Our target was the putative DNA-binding transcriptional regulator AlpA, from Alteromonadales: MNHTEHHIPAIQLATQDLQIIRKPQALKMLGISKSNFHIKINEGLLPAGINLGANSVGYFKHELTAVIIAMATSKTQEEIKNLVKGLLEQRHNLLG

We started from this antibody Fv: VH: QITLKESGPTLVKPTQTLTLTCTFSGFSLDNPLIGVSWIRQPPGKALEWLASIYDMNLIFYNPSLKSRLTVTKDTSKNQVVLTMTNMDPVDTATYYCARANVLSLDYWGQGTLVTVSS VL: DIQMTQSPSSLSTSVGDRVTITCRASQDIRNKLAWYQQKPGKAPKLLIYDASKLQSGVASRFSGSGSGTDFTFTISSLQPEDVATYFCQQSRSFPSTFGQGTKLEIK

This is the structural model for those sequences.
């Protein structure tokens, strides 16, 4: 079967919706532990953070929102990994 | 108390653009799992999902209608606006907005019948 | 798109009878299925979500079961106020899609 499920259709973002949050808020939003959060990032199940300088890391709230919806609709780990790859690739278009 | 209400025109001519506003209260779009969905139902026919909007302007559209649909929100007014271009008599339907818990629609507006005719 | 097929399209039974309505998905939707009740001239009302979970405030005579592609909605003892059209909805994949409905009447 083709892999069209990893392409979330019709995601539209406005510039004022690019909110960066820090790890404590990300953990609260996801309802998971710090260690589980880093495990999921390493496994490609959550988007890696962005460097804010001075050893500071932030996370795009819209990216975490998309992953939360994917989990709530019972997407498989492979589908979530593909979503995360797409989110990371989209960062270059948002910043470009 | 969670409520939603659709407002907008009830009669639209073919080729015109329909604009409907969903005004809601008792919840906000700041929970990632809570959204507002637009659904329509032609007389005597099945429900058709049109679009859903979540926190951070994360919007999903029905692909068959995507070129005709735009959804926006105004969180300060607790409003979500649906715009549908190039209306046709086959688009005659009751239009609903509903609160989505993910995609399950647990609270609905009363609906508004939109008739598309000359 | 995932097609949802309901059976039967209409049903006429007596008060107190057990009612069974089925919904079949064209693809695996896990348990991401909801059941709605719609009375004439009114908006739908959510009864069951995630295939088998009863929505708050819904009478216990309503139930749902199934997973994958085949789902069943049951009214254990039909009441007069249950006259309505019943719809299933899949929420596994976008676009979310609905069954065509089952019209339930009392003899």
């Amino acid at each position: 079967m083709n892999h069209t499920e990893h392409h979330i259709p019709a995601i539209q973002l406005a510039t004022q919706d690019l909110q960066i949050i820090r790890k404590p808020q990300a953990l609260k939003m996801l309802g998971i532990s710090k260690s589980n959060f880093h495990i999921k990032i390493n496994e490609g199940l959550l988007p890696a953070g962005i460097n804010l300088g001075a050893n500071s890391v932030g996370y795009f709230k819209h990216e975490l929102t998309a992953v939360i919806i994917a989990m709530a609709t019972s997407k498989t780990q492979e589908e979530i990994k593909n979503l995360v790859k797409g989110l990371l690739e989209q960062r270059h278009n948002l910043l470009g | 108390q969670i409520t939603l209400k659709e407002s907008g025109p009830t009669l639209v001519k073919p080729t015109q653009t329909l604009t409907l506003t969903c005004t809601f209260s008792g919840f906000s779009l700041d929970n990632p799992l809570i959204g507002v969905s637009w659904i329509r139902q032609p007389p005597g026919k099945a429900l058709e999902w049109l679009a859903s909007i979540y926190d951070m302007n994360l919007i999903f559209y029905n692909p068959s209608l995507k070129s005709r649909l735009t959804v926006t929100k105004d969180t300060s007014k607790n409003q979500v606006v649906l715009t549908m271009t190039n209306m046709d008599p086959v688009d005659t339907a009751t239009y609903y907005c509903a609160r989505a818990n993910v995609l399950s629609l647990d609270y609905w507006g009363q609906g508004t019948l939109v008739t598309v005719s000359s | 798109d995932i097609q949802m097929t309901q059976s039967p399209s209409s049903l006429s039974t007596s008060v107190g009878d057990r009612v069974t309505i089925t919904c079949r998905a064209s693809q695996d939707i896990r348990n991401k299925l909801a059941w709605y009740q719609q009375k004439p001239g009114k908006a739908p009302k959510l009864l069951i979500y995630d295939a088998s979970k009863l929505q708050s405030g819904v009478a216990s005579r309503f139930s749902g079961s199934g997973s994958g592609t085949d789902f069943t909605f049951t009214i254990s003892s039909l009441q007069p106020e249950d006259v309505a059209t019943y719809f299933c909805q899949q929420s596994r994949s976008f676009p979310s899609t609905f069954g065509q409905g089952t019209k339930l009447e009392i003899k």

H: and L: mark the heavy and light chains, each numbered sequentially; residues without a prefix belong to AlpA. All structures and effects here were computed, and real binding may differ.

The site centred on a helical stretch from K61 to T73. H:P32 and H:L33 in CDR-H1 rested on I68, CDR-H2 ran along T65, A66 and I69 and across to I11, Q12 and D17, and H:V102 in CDR-H3 covered A72. The light chain met the end of the helix and the loop beyond.

## H:F60G and L:R92G

The first variant combined H:F60G in CDR-H2 with L:R92G in CDR-L3, and it ranked worse than the start. The phenylalanine had lain against I11 and I69, while the arginine had touched S74 and formed a salt bridge with E79. Without these side chains, the antibody could not be placed reliably. Either loss may have been responsible.

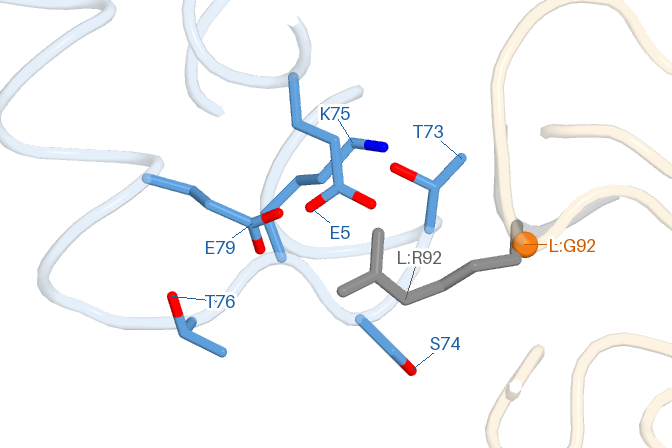
L:R92G on the earlier pose near S74, K75 and E79, with the old side chain gray, the new residue orange and the target blue. The close-ups each come from a single predicted structure, whose polar contacts are dashed; the text follows the consensus of the predictions, so the two can differ.

## L:R92Q

With L:R92Q alone, predicted binding was reduced. Glutamine is neutral and shorter than arginine, so it may have failed to engage E79, although the pose was too uncertain to tell.

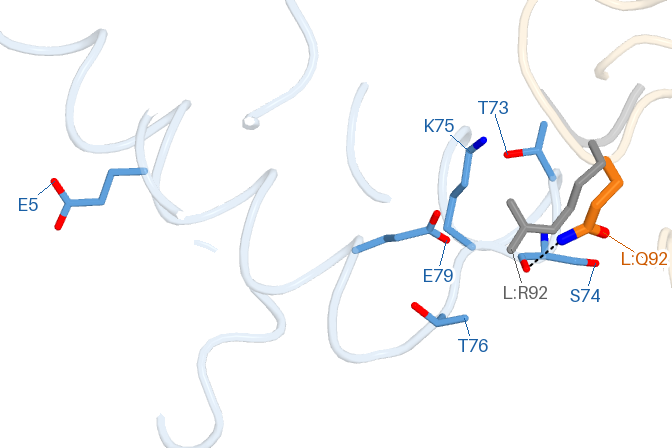
L:R92Q beside S74, K75 and E79.

## H:P32Y

H:P32Y was predicted to be harmful. Proline had sat against I68, whereas tyrosine gave no dependable arrangement. Perhaps the larger ring did not fit, or CDR-H1 needed proline's stiffness.

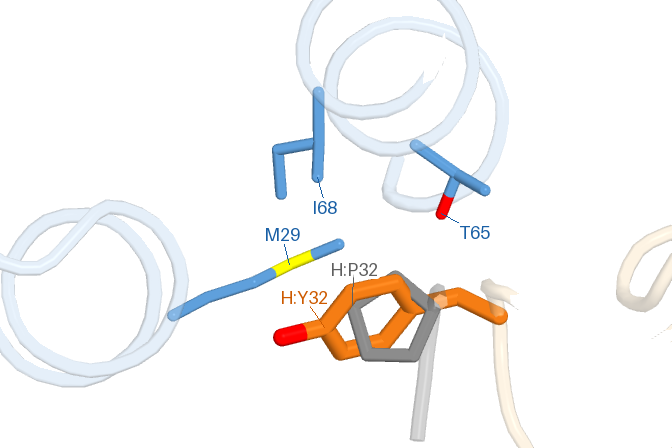
H:P32Y with M29, T65 and I68.

## H:L58K and L:K32F

Pairing H:L58K with L:K32F ranked far worse. The leucine had covered T65 and A66, and the CDR-L1 lysine had hydrogen-bonded to the A72 backbone. No convincing complex emerged. Burying a charge and removing a hydrogen-bond donor were both plausible causes.

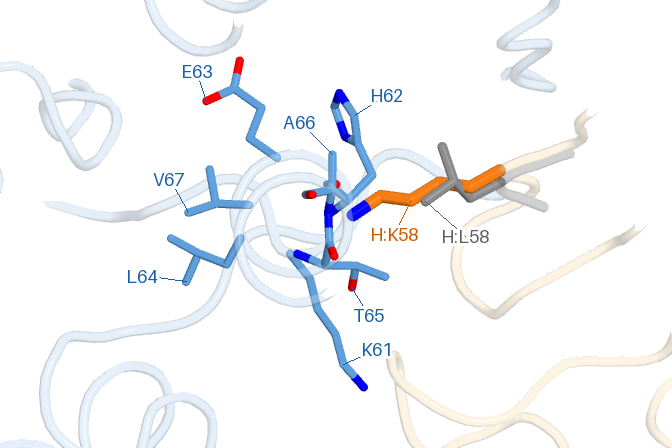
H:L58K on the earlier pose, near H62, T65 and A66.

## H:Y61N and L:K32S

H:Y61N with L:K32S was expected to reduce affinity greatly. The tyrosine had leaned on Q12, and the lysine on T73 and S74, but the new contacts were uncertain. Losing L:K32 had again accompanied a large drop, which suggested that it mattered, though it was never changed alone.

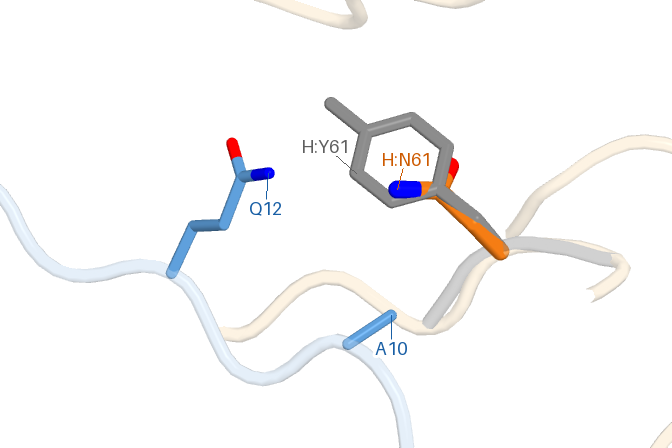
H:Y61N on the earlier pose, beside A10 and Q12.

## H:N57M

H:N57M left predicted binding essentially unchanged. Asparagine's hydrogen bond to D17 gave way to methionine packing against target residues A14, D17, L18, H62 and L94. The pose shifted, drawing H:M56 off K61 and H62, and H:Y61 off Q12. Gains and losses may have cancelled, and the start remained the working design.

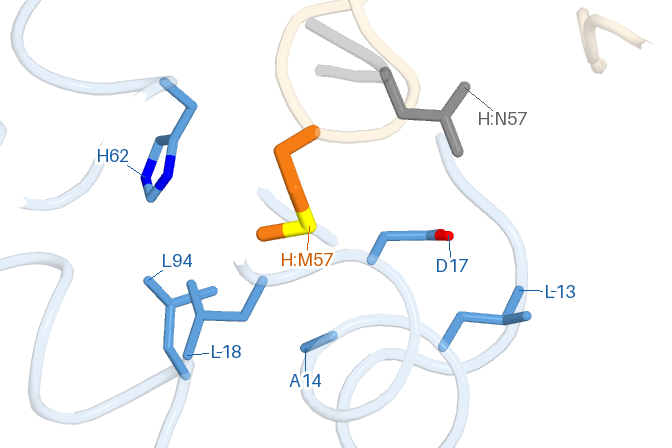
H:N57M near A14, D17 and H62, with the old binder laid onto the new pose.

## H:F60Y

Adding a hydroxyl through H:F60Y was predicted to be helpful, and this became the working design. The ring stayed against I69 but left I11, and no new hydrogen bond appeared, so the contacts did not explain the gain.

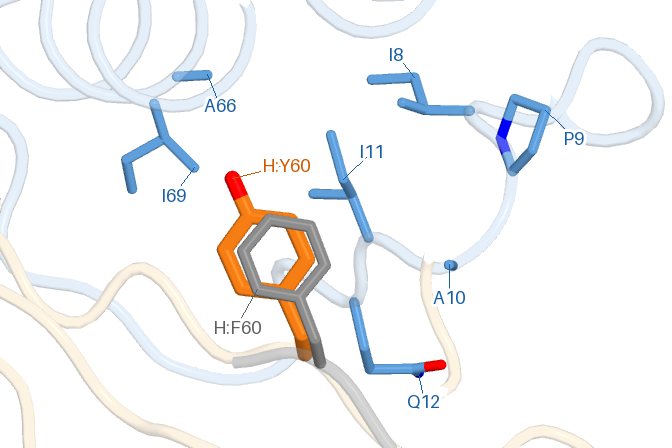
H:F60Y among I11, A66 and I69.

## H:Y61S

Next door, H:Y61S ranked about the same and was not kept. Serine gave up the contact with Q12, while H:L58 reached P9 and H62, and H:I59 made a backbone hydrogen bond with A10. These neighbours may have compensated for the missing ring.

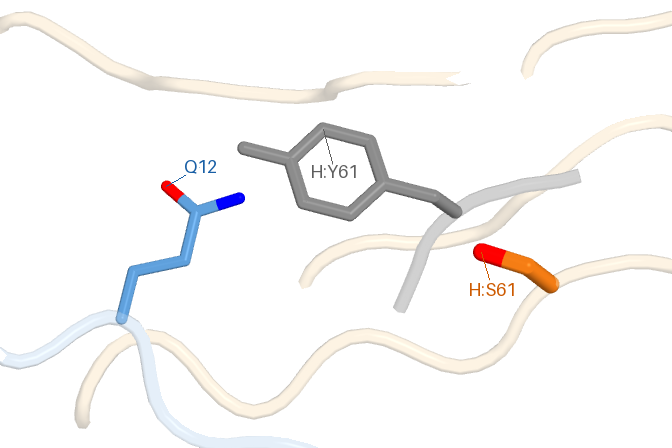
H:Y61S next to Q12.

## H:L33K and L:R30A

Predicted binding improved with H:L33K and L:R30A, and both entered the working design. Leucine had touched I68 and I69; lysine, whose long stem can also pack against a nonpolar surface, kept I68. The alanine largely withdrew from S74, and H:P32 gained contact with M29 and T65. A better seating of CDR-H1 was one possible reason, but neither mutation could be credited separately.

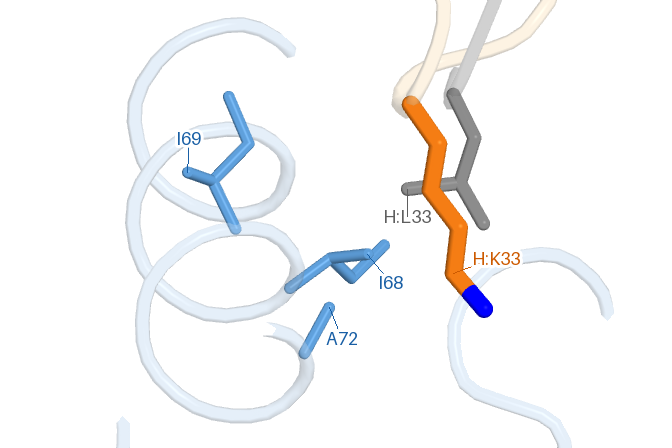
H:L33K with I68, I69 and A72.

## H:M56G

H:M56G was expected to enhance affinity greatly, and it was carried forward. Methionine had pressed against Q19 and K61, which glycine only grazed. Around it, however, H:D55 gained a backbone hydrogen bond to T65, H:N57 bonded to the D17 backbone, and H:L58 met H62. Less bulk, or more backbone freedom, probably let CDR-H2 settle against the target. A side chain can make contacts and still obstruct its neighbours.

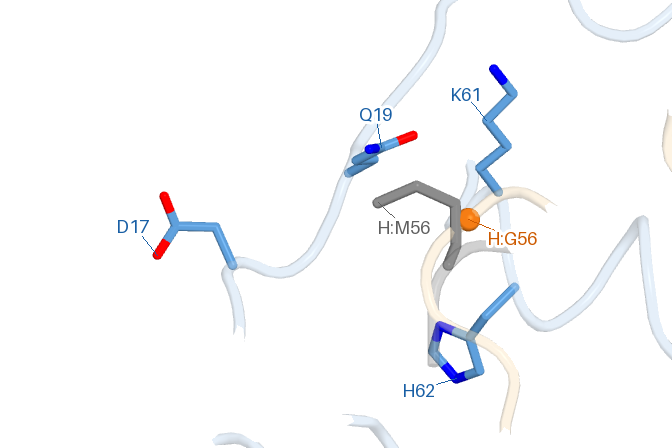
H:M56G facing D17, Q19, K61 and H62.

## L:R92Y

L:R92Y was predicted to be harmless, though the working design retained arginine. Tyrosine lay against T73 and K75, preserved the backbone hydrogen bond to K75, and replaced the E79 salt bridge with a hydrogen bond. It also removed a positive charge close to K75. Given the earlier glutamine result, reach and a polar tip seemed to matter more than charge.

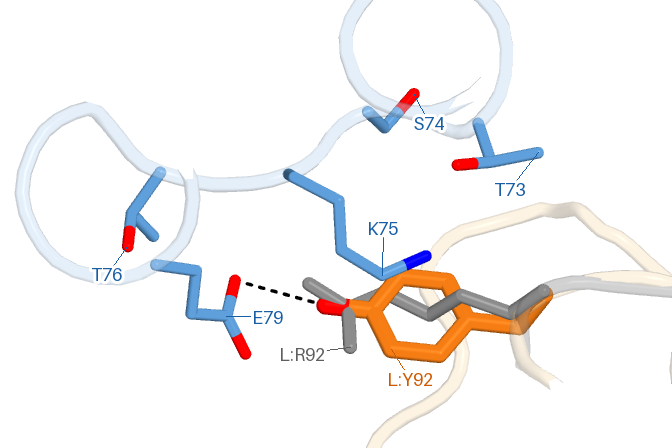
L:R92Y alongside T73, K75 and E79.

## H:L58D

With H:L58D, predicted binding was sharply reduced. Leucine had covered H62, T65 and A66, and the aspartate variant had no trustworthy pose. Shielding a carboxylate from water is costly, so this patch of helix likely preferred a hydrophobic partner.

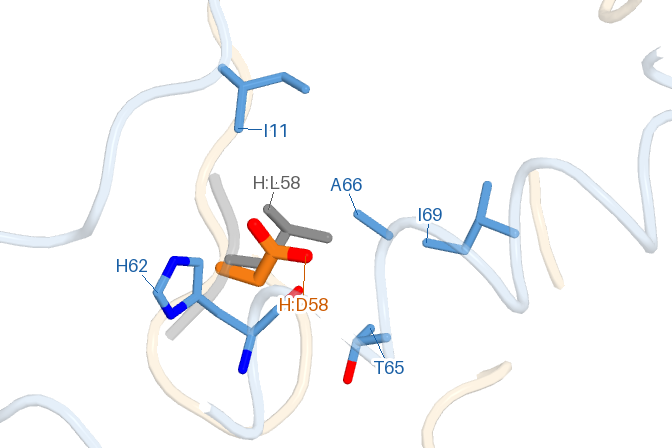
H:L58D on the earlier pose, near H62, T65 and A66.

## H:Y60L

The H:Y60L variant ranked worse. In the working design tyrosine now touched I11, and leucine did too, but L:R92 lost its packing and backbone hydrogen bond with T73. The aromatic ring may have helped position the whole antibody.

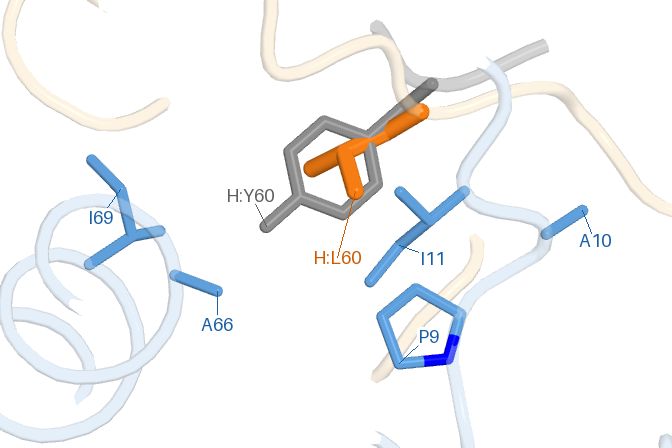
H:Y60L among I11, A66 and I69.

## H:N57R and L:S93R

Together, H:N57R and L:S93R were predicted to be very harmful. The arginines formed salt bridges with D17 and E79, respectively, but H:R57 also approached the like-charged K61. CDR-H2 rearranged its contacts: H:I59 switched its backbone pairing from Q12 to A14, H:Y61 left Q12, and H:D55 lost its bond to T65. The new salt bridges apparently did not repay the disruption, whichever mutation caused it.

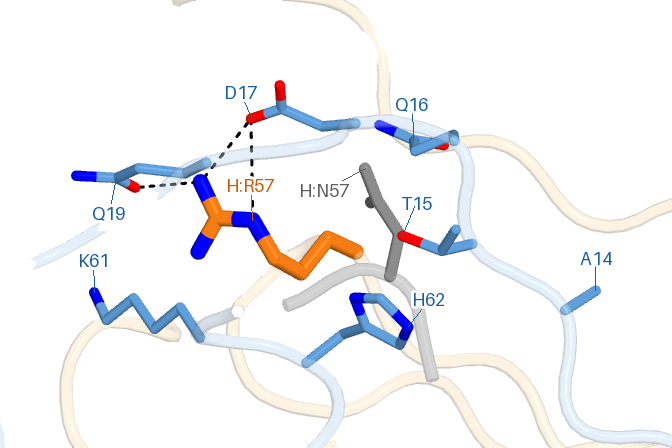
H:N57R with Q16, D17, Q19 and K61.

## H:D55L and L:S91T

H:D55L plus L:S91T was expected to have little effect on affinity, and neither was kept. Leucine lost the K61 salt bridge but preserved the packing there and the backbone bond to T65, suggesting that the charge was dispensable. Threonine, like serine, only brushed T73, while L:R92 stopped packing against it.

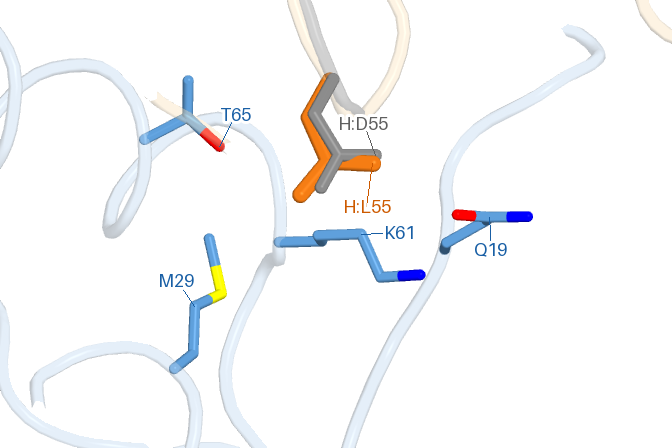
H:D55L near K61 and T65.

## H:G56Y and L:F94V

The combination of H:G56Y and L:F94V ranked far worse. Tyrosine reached M29, K61 and H62, but the bonds from H:D55 to T65 and from H:N57 to D17 disappeared. Valine lost phenylalanine's faint contacts with P9 and I69. Renewed crowding in CDR-H2 fitted the earlier methionine result, although the light-chain mutation may have contributed.

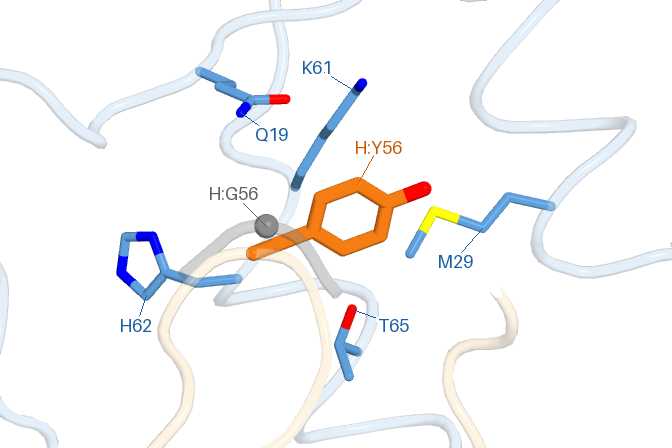
H:G56Y facing M29, K61, H62 and T65.

## L:S93Q

Predicted binding was about unchanged by L:S93Q, which was not adopted. Both side chains merely skimmed K75. H:I59 lost its backbone bond with Q12 and H:Y60 its contact with I11, without evident cost.

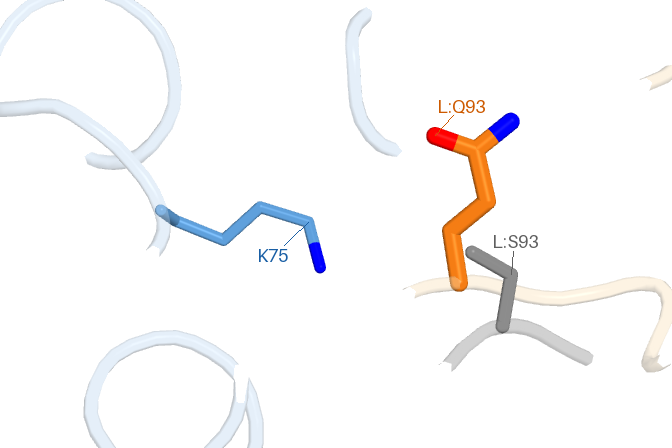
L:S93Q beside K75.

## What the predictions favored

The best design carried H:L33K, H:M56G, H:F60Y and L:R30A. It ranked far better than the start and had a confidently predicted interface.

Its sequence was: VH: QITLKESGPTLVKPTQTLTLTCTFSGFSLDNPKIGVSWIRQPPGKALEWLASIYDGNLIYYNPSLKSRLTVTKDTSKNQVVLTMTNMDPVDTATYYCARANVLSLDYWGQGTLVTVSS VL: DIQMTQSPSSLSTSVGDRVTITCRASQDIANKLAWYQQKPGKAPKLLIYDASKLQSGVASRFSGSGSGTDFTFTISSLQPEDVATYFCQQSRSFPSTFGQGTKLEIK

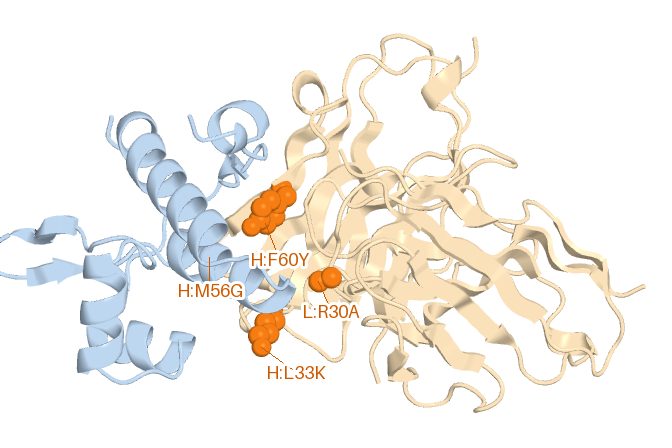
The final complex, with AlpA pale blue, the antibody pale orange and the side chains that differ from the start as orange spheres.

In the modelled complex, CDR-H2 carried much of the interface. The predictions favored glycine at H:56, hydrophobic leucine at H:58 against H62, T65 and A66, and an aromatic residue at H:60, preferably tyrosine. They also favored proline over tyrosine at H:32, beside I68. H:Y54 and H:V102 covered I69 and A72 but were never varied.

On the light chain, the preference was for a long, polar-tipped side chain at L:92, either arginine or tyrosine, reaching E79, and probably for lysine at L:32, bonding to the A72 backbone. H:55, H:57, H:61, L:91 and L:93 each tolerated a substitution.

The predictions argued against bulk at H:56, charge at H:58, shorter side chains at H:60 or L:92, and paired arginines at H:57 and L:93. Overall, they appeared to favor a close-fitting CDR-H2 backbone over additional side-chain contacts or salt bridges.